Fitting a minibinder to a BFN domain-containing protein

A phenylalanine sits one residue from the end of our target's chain, and the starting binder gathers several side chains around its ring. The target is a BFN domain-containing protein from Actinomycetota, possibly just one domain of it. The binder has 63 residues, forming two helices joined by a loop.

Here is the target: MIEMKIINVQEVLPTNVPVVILQEESGNRLLPIFIGRPEATAIGLSLANQDPPRPMTHDLLATIVELLGFKVERIEITELREKTFFADIYFRGPNGVEVVSSRPSDALAIAVRTGATIYADEGVMDQASYLAEEEDTLSETQIDDFRDFLDSVNPDDFA

And here is the starting binder: SEEIYEEVYKLVLQEIQKILQKVQEIKERGEELTDEEVERILKLILKIIRDANIFLYAYEAQQ

Folding the sequences together gives this model.
Amino acid sequence: MIEMKIINVQEVLPTNVPVVILQEESGNRLLPIFIGRPEATAIGLSLANQDPPRPMTHDLLATIVELLGFKVERIEITELREKTFFADIYFRGPNGVEVVSSRPSDALAIAVRTGATIYADEGVMDQASYLAEEEDTLSETQIDDFRDFLDSVNPDDFA
Amino acid sequence: SEEIYEEVYKLVLQEIQKILQKVQEIKERGEELTDEEVERILKLILKIIRDANIFLYAYEAQQ
């Protein structure tokens, strides 16, 4: 199991499909997962430290778990099977640990609310991860070259 | 499949064309772009290309 953090949730251009992006805590591999828009909103608000006017479903779920005497210990993204990611949520209760199968989107939304640690299986990373790109620092030469391109380009070449 | 790559490629080109048409309109008004505006446009185009690659990576894993 590889420890992960949520680094972003974004609608990826040009398709505008919501994607959550996880990164290795001790590495540079990224794991992109398609998620639903409600779950993307839930995760995005929590990452931005914004509280909604009313508790969302995942807020209520975390509250109920706590009232029952459980703590969300961790989540694990365990498998990519038949184009579907699978996750497990580990709950620490009075009599030990209970494990519940979940969608990654819901598990991640719960993790951001509870502070639970996020893990991904090595096999999942091998199947679905890519290397993070270095941050682009643009030089004056690159900006000047691009200005020259903008001065000469015909937009119709991109139709 | 190859169809998704062609669809994404077309969408990328359409977004780039929209940006370039706005630049053309600015030039037709006799206005010049500042270095900051040129840099912002370049970063936007690079973001569009990068986001298209993120989609394709996720699509292939989940397709």

Every structure and effect we discuss is a model's prediction, plausible but untested by experiment. In each round, a script mutates the best design so far, which we call the parent. Mutated residues always belong to the binder, and the partners they touch belong to the target.

Round 1. We begin with p.Gln17Ile in helix 1, plus p.Leu42Phe, p.Ala58Thr and p.Gln62Asn in helix 2. Gln17 touches Phe158 and Ala159, Leu42 touches Leu138 and Phe146, and Ala58 meets Pro32 and Phe34. Gln62 lies against Phe34 and Phe85 and hydrogen-bonds to the Phe34 backbone. In the model, the variant appears to bind less tightly. Phe42 keeps its partners, but Ile17 loses Ala159, Thr58 loses Pro32, and Asn62 reaches only Lys83. Any of these losses could contribute.

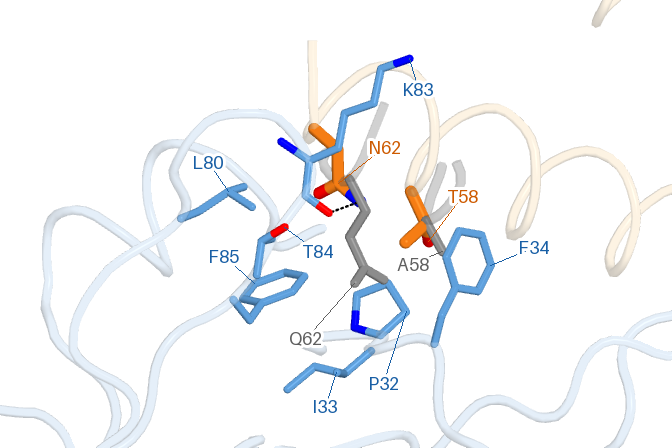
Mutations p.Gln62Asn and p.Ala58Thr near target Pro32, Phe34, Lys83 and Phe85, with old side chains gray, new ones orange and target residues blue. Only one of the repeated predictions is pictured each time, with dashes for its possible hydrogen bonds; some don't hold up in repeat predictions, and the text doesn't count them.

Round 2. Next come p.Thr34Gln in the loop and p.Arg50Trp in helix 2. Thr34's backbone hydrogen-bonds to Arg147, while Arg50 grazes Glu133 and Asp136. Affinity is estimated to be lower than the parent's. No reliable pose emerges, though tryptophan may suit this acidic loop poorly.

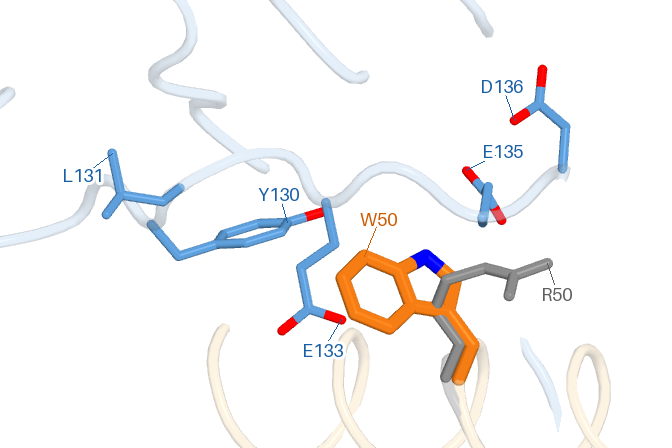
Mutation p.Arg50Trp beside target Glu133, Glu135 and Asp136.

Round 3. We pair p.Leu20Trp with p.Glu39Arg. Leu20, in helix 1, nestles among Val153, Pro155 and Phe158, and Glu39, in helix 2, leans on Ile143. The predicted interface is likely worse. The model cannot place the binder confidently, so crowding by tryptophan and the charge reversal both remain suspects.

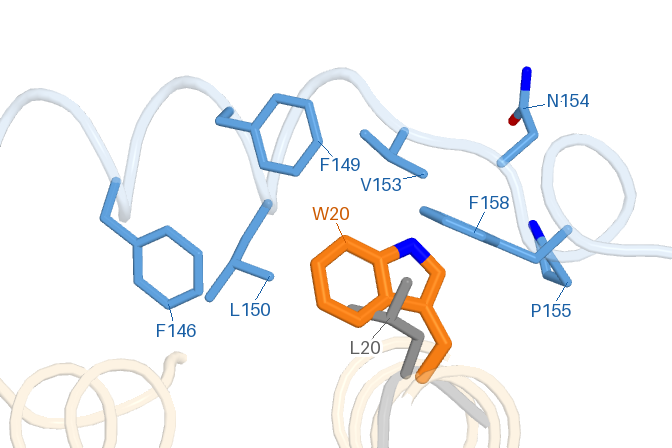
Mutation p.Leu20Trp among target Leu150, Val153, Pro155 and Phe158.

Round 4. Here we have p.Leu11Tyr, p.Leu20Met and p.Gln24Ile in helix 1, with p.Lys43Val in helix 2. Leu11 touches Pro14 and Thr15, Leu20 fills its hydrophobic niche, Gln24 brushes Val153 and Pro155, and Lys43 rests on Leu138. The computed verdict is detrimental. Tyr11 shifts to Leu13, Met20 trades Pro155 for Leu150, Ile24 gains contacts, and Val43 hardly reaches Leu138. The binder's Leu13 and Ile16 both leave Phe158, which may outweigh the gains.

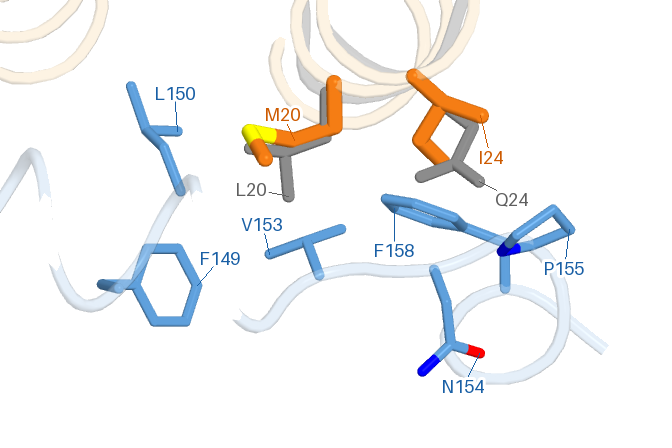
Mutations p.Leu20Met and p.Gln24Ile near target Leu150, Val153, Pro155 and Phe158.

Round 5. Toward the end of helix 2, we try p.Phe55Ala and p.Gln62Glu. Phe55 covers Val12, Thr15, Val17 and Phe34, and Gln62 holds the Phe34 backbone. The predicted binding call is a loss. No trustworthy pose results. Alanine removes a broad hydrophobic surface and glutamate cannot donate a side-chain hydrogen bond, so either could be responsible.

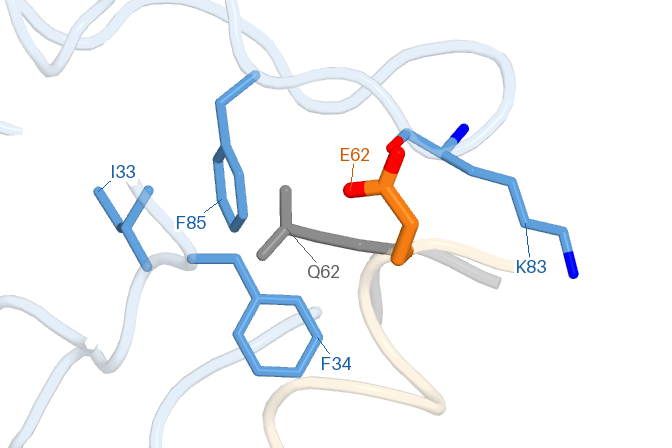
Mutation p.Gln62Glu near target Phe34, Lys83 and Phe85, with the variant laid onto the parent's pose.

Round 6. Now take p.Gln17Trp and p.Ile45Val. Gln17 touches Phe158 and Ala159, while Ile45, in helix 2, sits on Phe146. The modelled binder appears to hold on about as tightly, and the parent stays. Trp17 keeps both partners, whereas Val45 only skims Phe146. Both changes may be tolerated, or their effects may cancel.

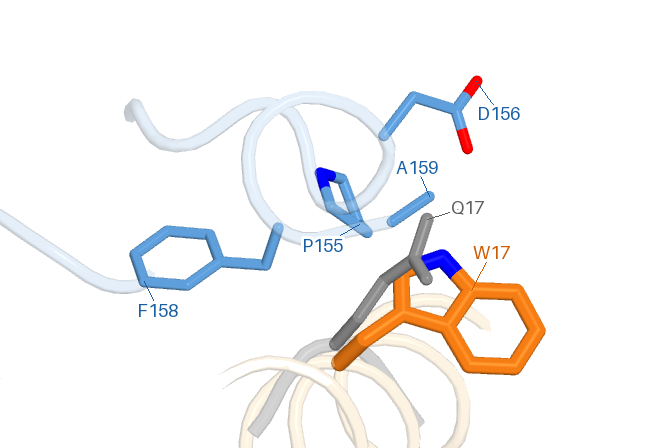
Mutation p.Gln17Trp beside target Pro155, Phe158 and Ala159.

Round 7. We make p.Gln62Lys alone, replacing the amide that meets Phe34 and Phe85. Estimated affinity falls below the parent's. Lysine touches Phe34 and Lys83 but gives up Phe85 and the backbone hydrogen bond. Glutamine's particular reach and neutral amide probably matter here.

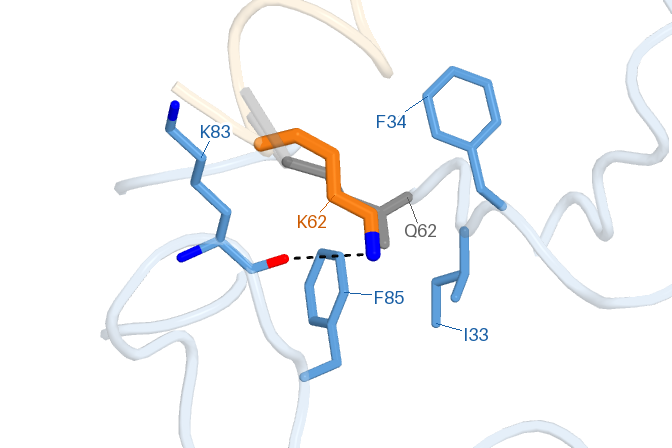
Mutation p.Gln62Lys near target Phe34, Lys83 and Phe85.

Round 8. With p.Leu20Gln, we change only the residue lodged among Val153, Pro155 and Phe158. The predicted interface is far worse, and the pose becomes uncertain. A polar amide is presumably costly to bury among these hydrophobic groups.

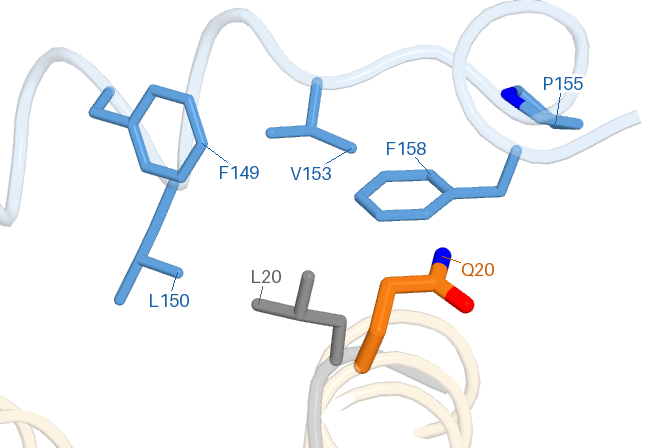
Mutation p.Leu20Gln among target Val153, Pro155 and Phe158.

Round 9. Consider p.Tyr57His in helix 2, where tyrosine lies against Tyr130. The computed verdict is beneficial, and this becomes the parent. Histidine keeps the same partner with a smaller, more polar ring, so the contacts alone do not explain the gain.

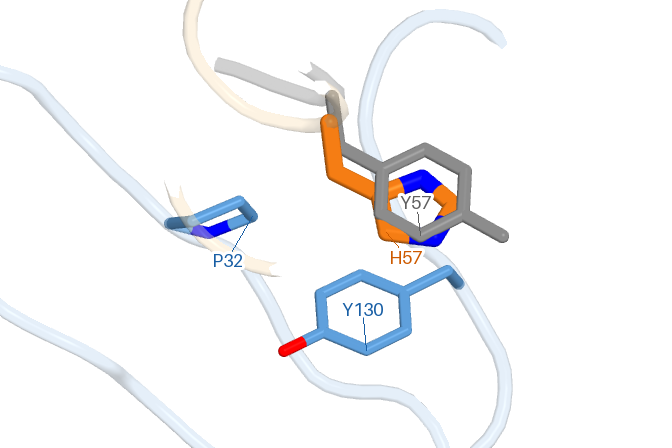
Mutation p.Tyr57His beside target Pro32 and Tyr130.

Round 10. We combine p.Leu11Ala, p.Gln17Tyr, p.Asp51Ser and p.Ala61Ile. In helix 1, Leu11 touches Pro14, and Gln17 now meets Pro155, Phe158 and Ala159. In helix 2, Asp51 touches Val12 and Leu13 and hydrogen-bonds to Gln10 and the Leu13 backbone, while Ala61 touches Ala128. The predicted call is a gain, and all four carry forward. Ala11 and Tyr17 keep their partners, Ser51 retains only the backbone bond, and Ile61 adds Leu80 and Phe85. The binder's Arg50 also forms a salt bridge with Glu133. Fuller hydrophobic packing at 61 is a plausible contributor, though nothing isolates it.

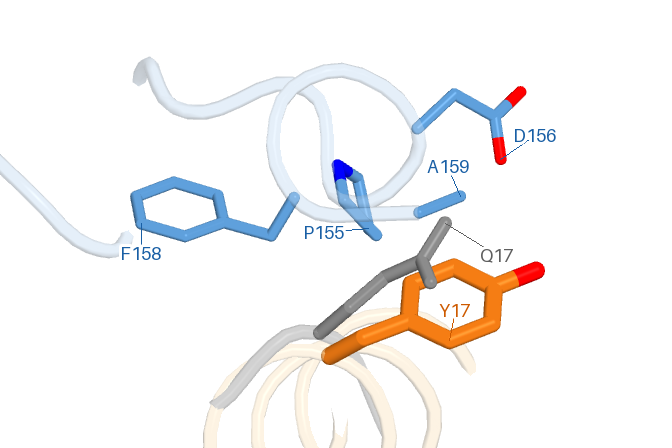
Mutation p.Gln17Tyr beside target Pro155, Phe158 and Ala159.

Round 11. Early in helix 2, we try p.Glu39Asn and p.Leu42Val. Glu39 touches Ile143, and Leu42 spans Leu138 and Phe146. The variant is predicted to bind less tightly. Val42 keeps both partners, but Asn39 leaves Ile143 and scarcely meets Leu138, which the binder's Lys43 also loses. The shorter side chains may fill this face less well.

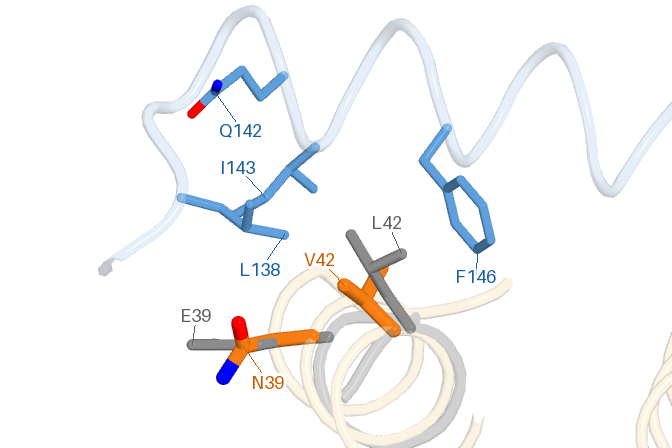
Mutations p.Leu42Val and p.Glu39Asn near target Leu138, Ile143 and Phe146.

Round 12. On the same face come p.Leu42Tyr and p.Ile45Phe. Both old residues touch Phe146, and Leu42 also touches Leu138. Affinity is estimated to be higher, and this pair joins the parent. The rings keep those partners, while the binder's Glu39 moves from Ile143 to Leu138 and hydrogen-bonds to its backbone. Aromatic packing around Phe146 may help, but we cannot split the credit, and Phe42 appeared in a losing combination in round 1.

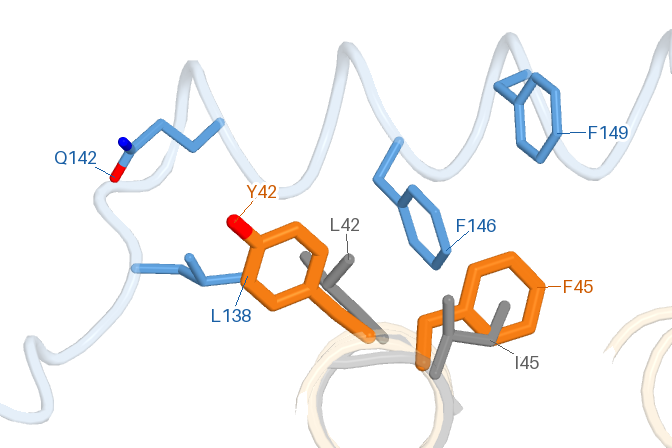
Mutations p.Leu42Tyr and p.Ile45Phe near target Leu138, Phe146 and Phe149.

Round 13. Mutation p.Ile54Leu rearranges a helix 2 side chain that rests on Val12 and Val19. The modelled interface is likely worse. Leucine keeps Val12 and adds Gln10, Ile21, Pro32 and Tyr130, but loses Val19. Isoleucine's shape may fit these strands better, despite having fewer partners.

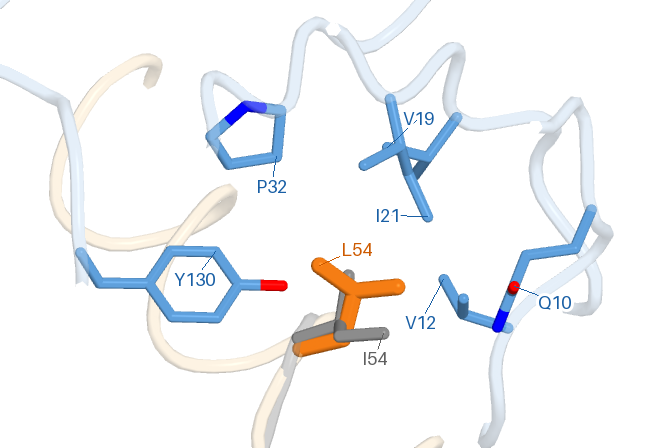
Mutation p.Ile54Leu among target Gln10, Val12, Val19, Ile21, Pro32 and Tyr130.

Round 14. We pair p.Leu13Phe with p.Gln62Asn. Leu13, in helix 1, touches Phe158, and Gln62 has its usual hold on Phe34 and Phe85. The computed verdict is detrimental. Phe13 keeps its partner, but Asn62 again meets only Lys83, and the binder's Tyr59 slips off Phe34. Asparagine may be too short for the backbone bond, though Phe13 could share the blame.

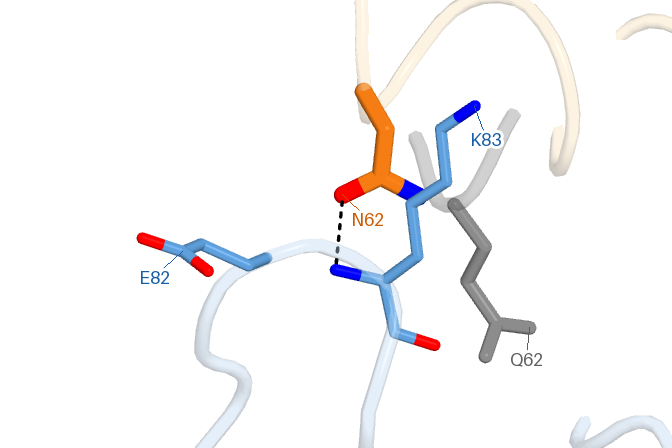
Mutation p.Gln62Asn near target Glu82 and Lys83, with the old binder laid onto the new pose.

Round 15. Mutation p.Leu46Arg changes a helix 2 residue with no lasting target contact. The predicted call is essentially no change, so we keep the parent. Arginine forms salt bridges with Glu133 and Asp136, but such pairs may only repay the cost of shedding water.

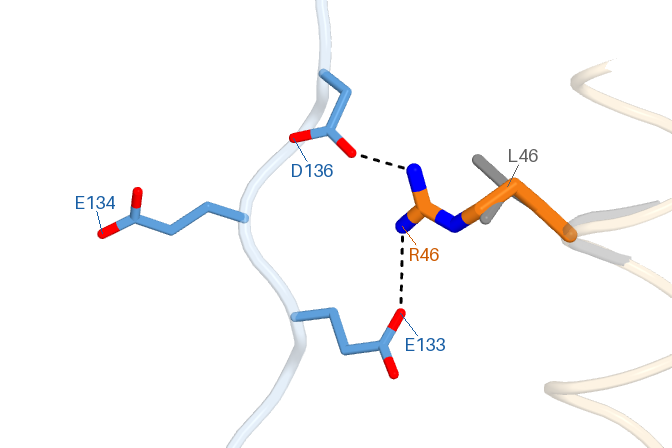
Mutation p.Leu46Arg beside target Glu133, Glu134 and Asp136.

Round 16. Now we have p.Ile16Glu, p.Leu20Met, p.Val38Phe and p.Ala58Gly. In helix 1, Ile16 touches Phe158 and Leu20 occupies its niche. In helix 2, Val38 meets Ile143, Phe146 and Arg147, and Ala58 meets Pro32 and Phe34. In the model, this variant binds far less tightly. Met20 and Phe38 add Leu150, but Glu16 puts a charge against Phe158, and Gly58 all but loses contact. The binder's Lys27 and Leu33 also lose hydrogen bonds to Asp151 and Arg147, respectively. Several costs probably add up, including glycine's tendency to weaken helices.

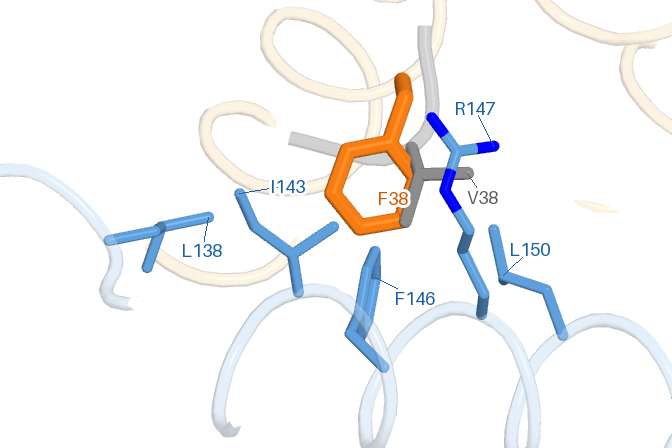
Mutation p.Val38Phe among target Ile143, Phe146, Arg147 and Leu150.

Round 17. Take p.Glu7Arg and p.Tyr59Trp. Glu7, in helix 1, grazes Pro14, and Tyr59, in helix 2, lies on Phe34. Estimated affinity is close to the parent's, and neither is kept. Arg7 only brushes Pro14 and Thr15, and Trp59 stays on Phe34, so each seems to do much the same job as before.

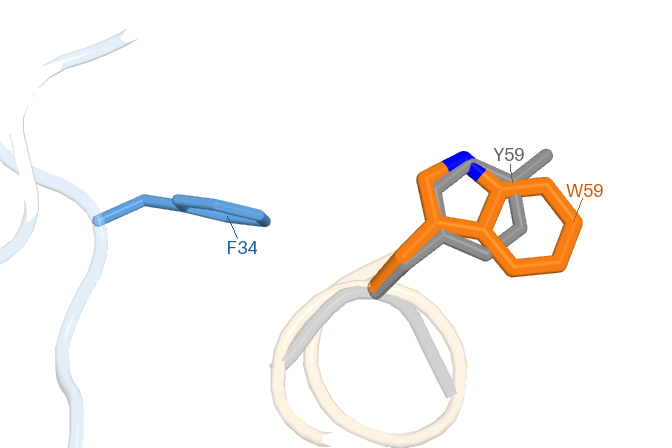
Mutation p.Tyr59Trp beside target Phe34.

Round 18. We combine p.Val8Lys and p.Val23Leu in helix 1 with p.Glu39Val and p.Ile61Ala in helix 2. Val8 touches Pro14, Val23 skims Leu150, Glu39 holds Leu138, and Ile61 meets Leu80, Phe85 and Ala128. The predicted interface is likely worse. Leu23 settles on Leu150, but Lys8 hardly reaches Pro14, Val39 swaps its hydrogen bond for packing on Ile143, and Ala61 retains only Ala128. The binder's His57 also loses Pro32 and a bond to the Ala128 backbone. This fits a role for Ile61 without proving one.

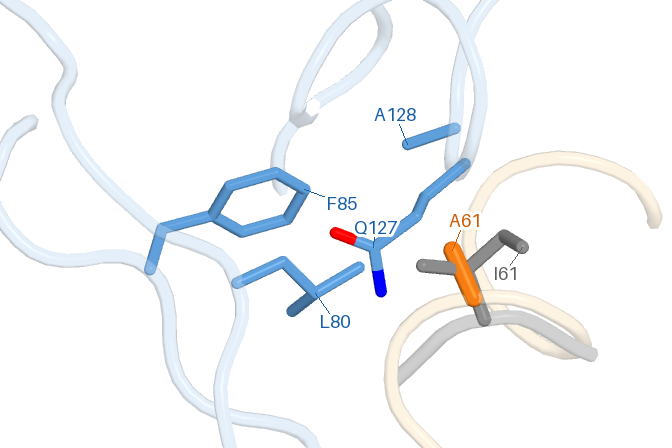
Mutation p.Ile61Ala near target Leu80, Phe85 and Ala128.

Round 19. Mutation p.Leu13Asn replaces a helix 1 leucine that touches Phe158. The computed verdict is inconsequential, and the parent stays. Asparagine keeps the contact, suggesting that this position is more exposed, and more forgiving, than position 20.

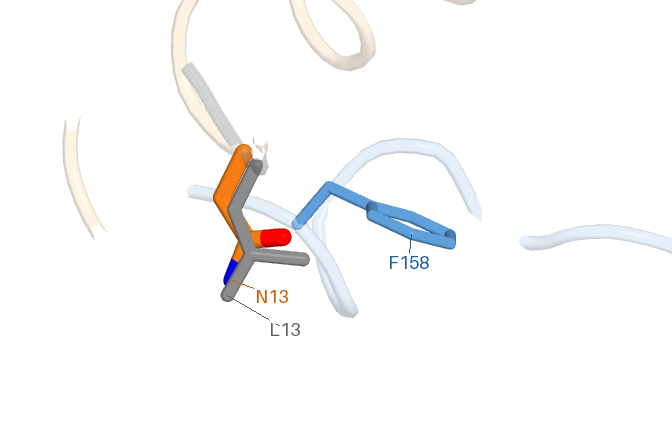
Mutation p.Leu13Asn beside target Phe158.

The best design overall comes from round 12. It carries p.Leu11Ala, p.Gln17Tyr, p.Leu42Tyr, p.Ile45Phe, p.Asp51Ser, p.Tyr57His and p.Ala61Ile. It is predicted to bind far better than the start, with a confidently modelled interface.

Here is its sequence: SEEIYEEVYKAVLQEIYKILQKVQEIKERGEELTDEEVERIYKLFLKIIRSANIFLHAYEIQQ

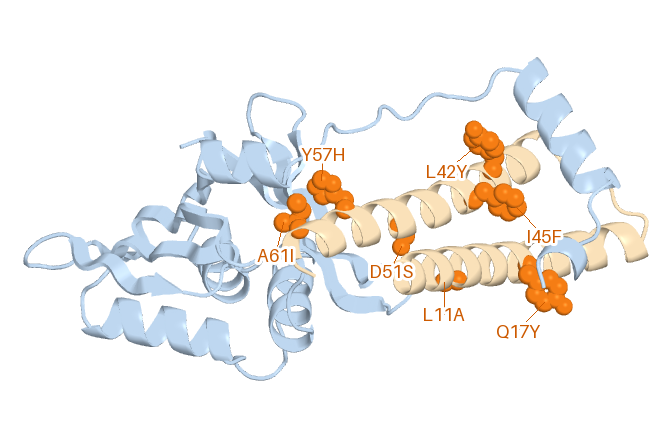
The whole final complex, with the target pale blue, the binder pale orange and side chains that differ from the start as orange spheres.

So what does this target want? Around its Val153, Pro155 and Phe158, the predictions favor hydrophobic cover, above all leucine at binder position 20, with Ile16 and Tyr17 alongside. Over its Leu138 and Phe146, they favor the binder's Tyr42 and Phe45 together, with Glu39 bonding to the target backbone.

Along the target's strands and nearby loops, the favored binder offers Ile54 and Phe55 for hydrophobic packing, a small Ala58, His57 against Tyr130, and Ile61 against Leu80 and Phe85. Gln62 anchors this end to the backbone of target Phe34. Of these preferences, single mutations support Leu20, Ile54, His57 and Gln62, while the rest lean on combinations and contacts.

The predictions argue against glutamine at 20, leucine at 54 and lysine at 62 and, less directly, against any other change tried at 20 or 62, or trimming 55 and 61. They favor a close fit and preserved backbone hydrogen bonds over simply adding contacts or salt bridges.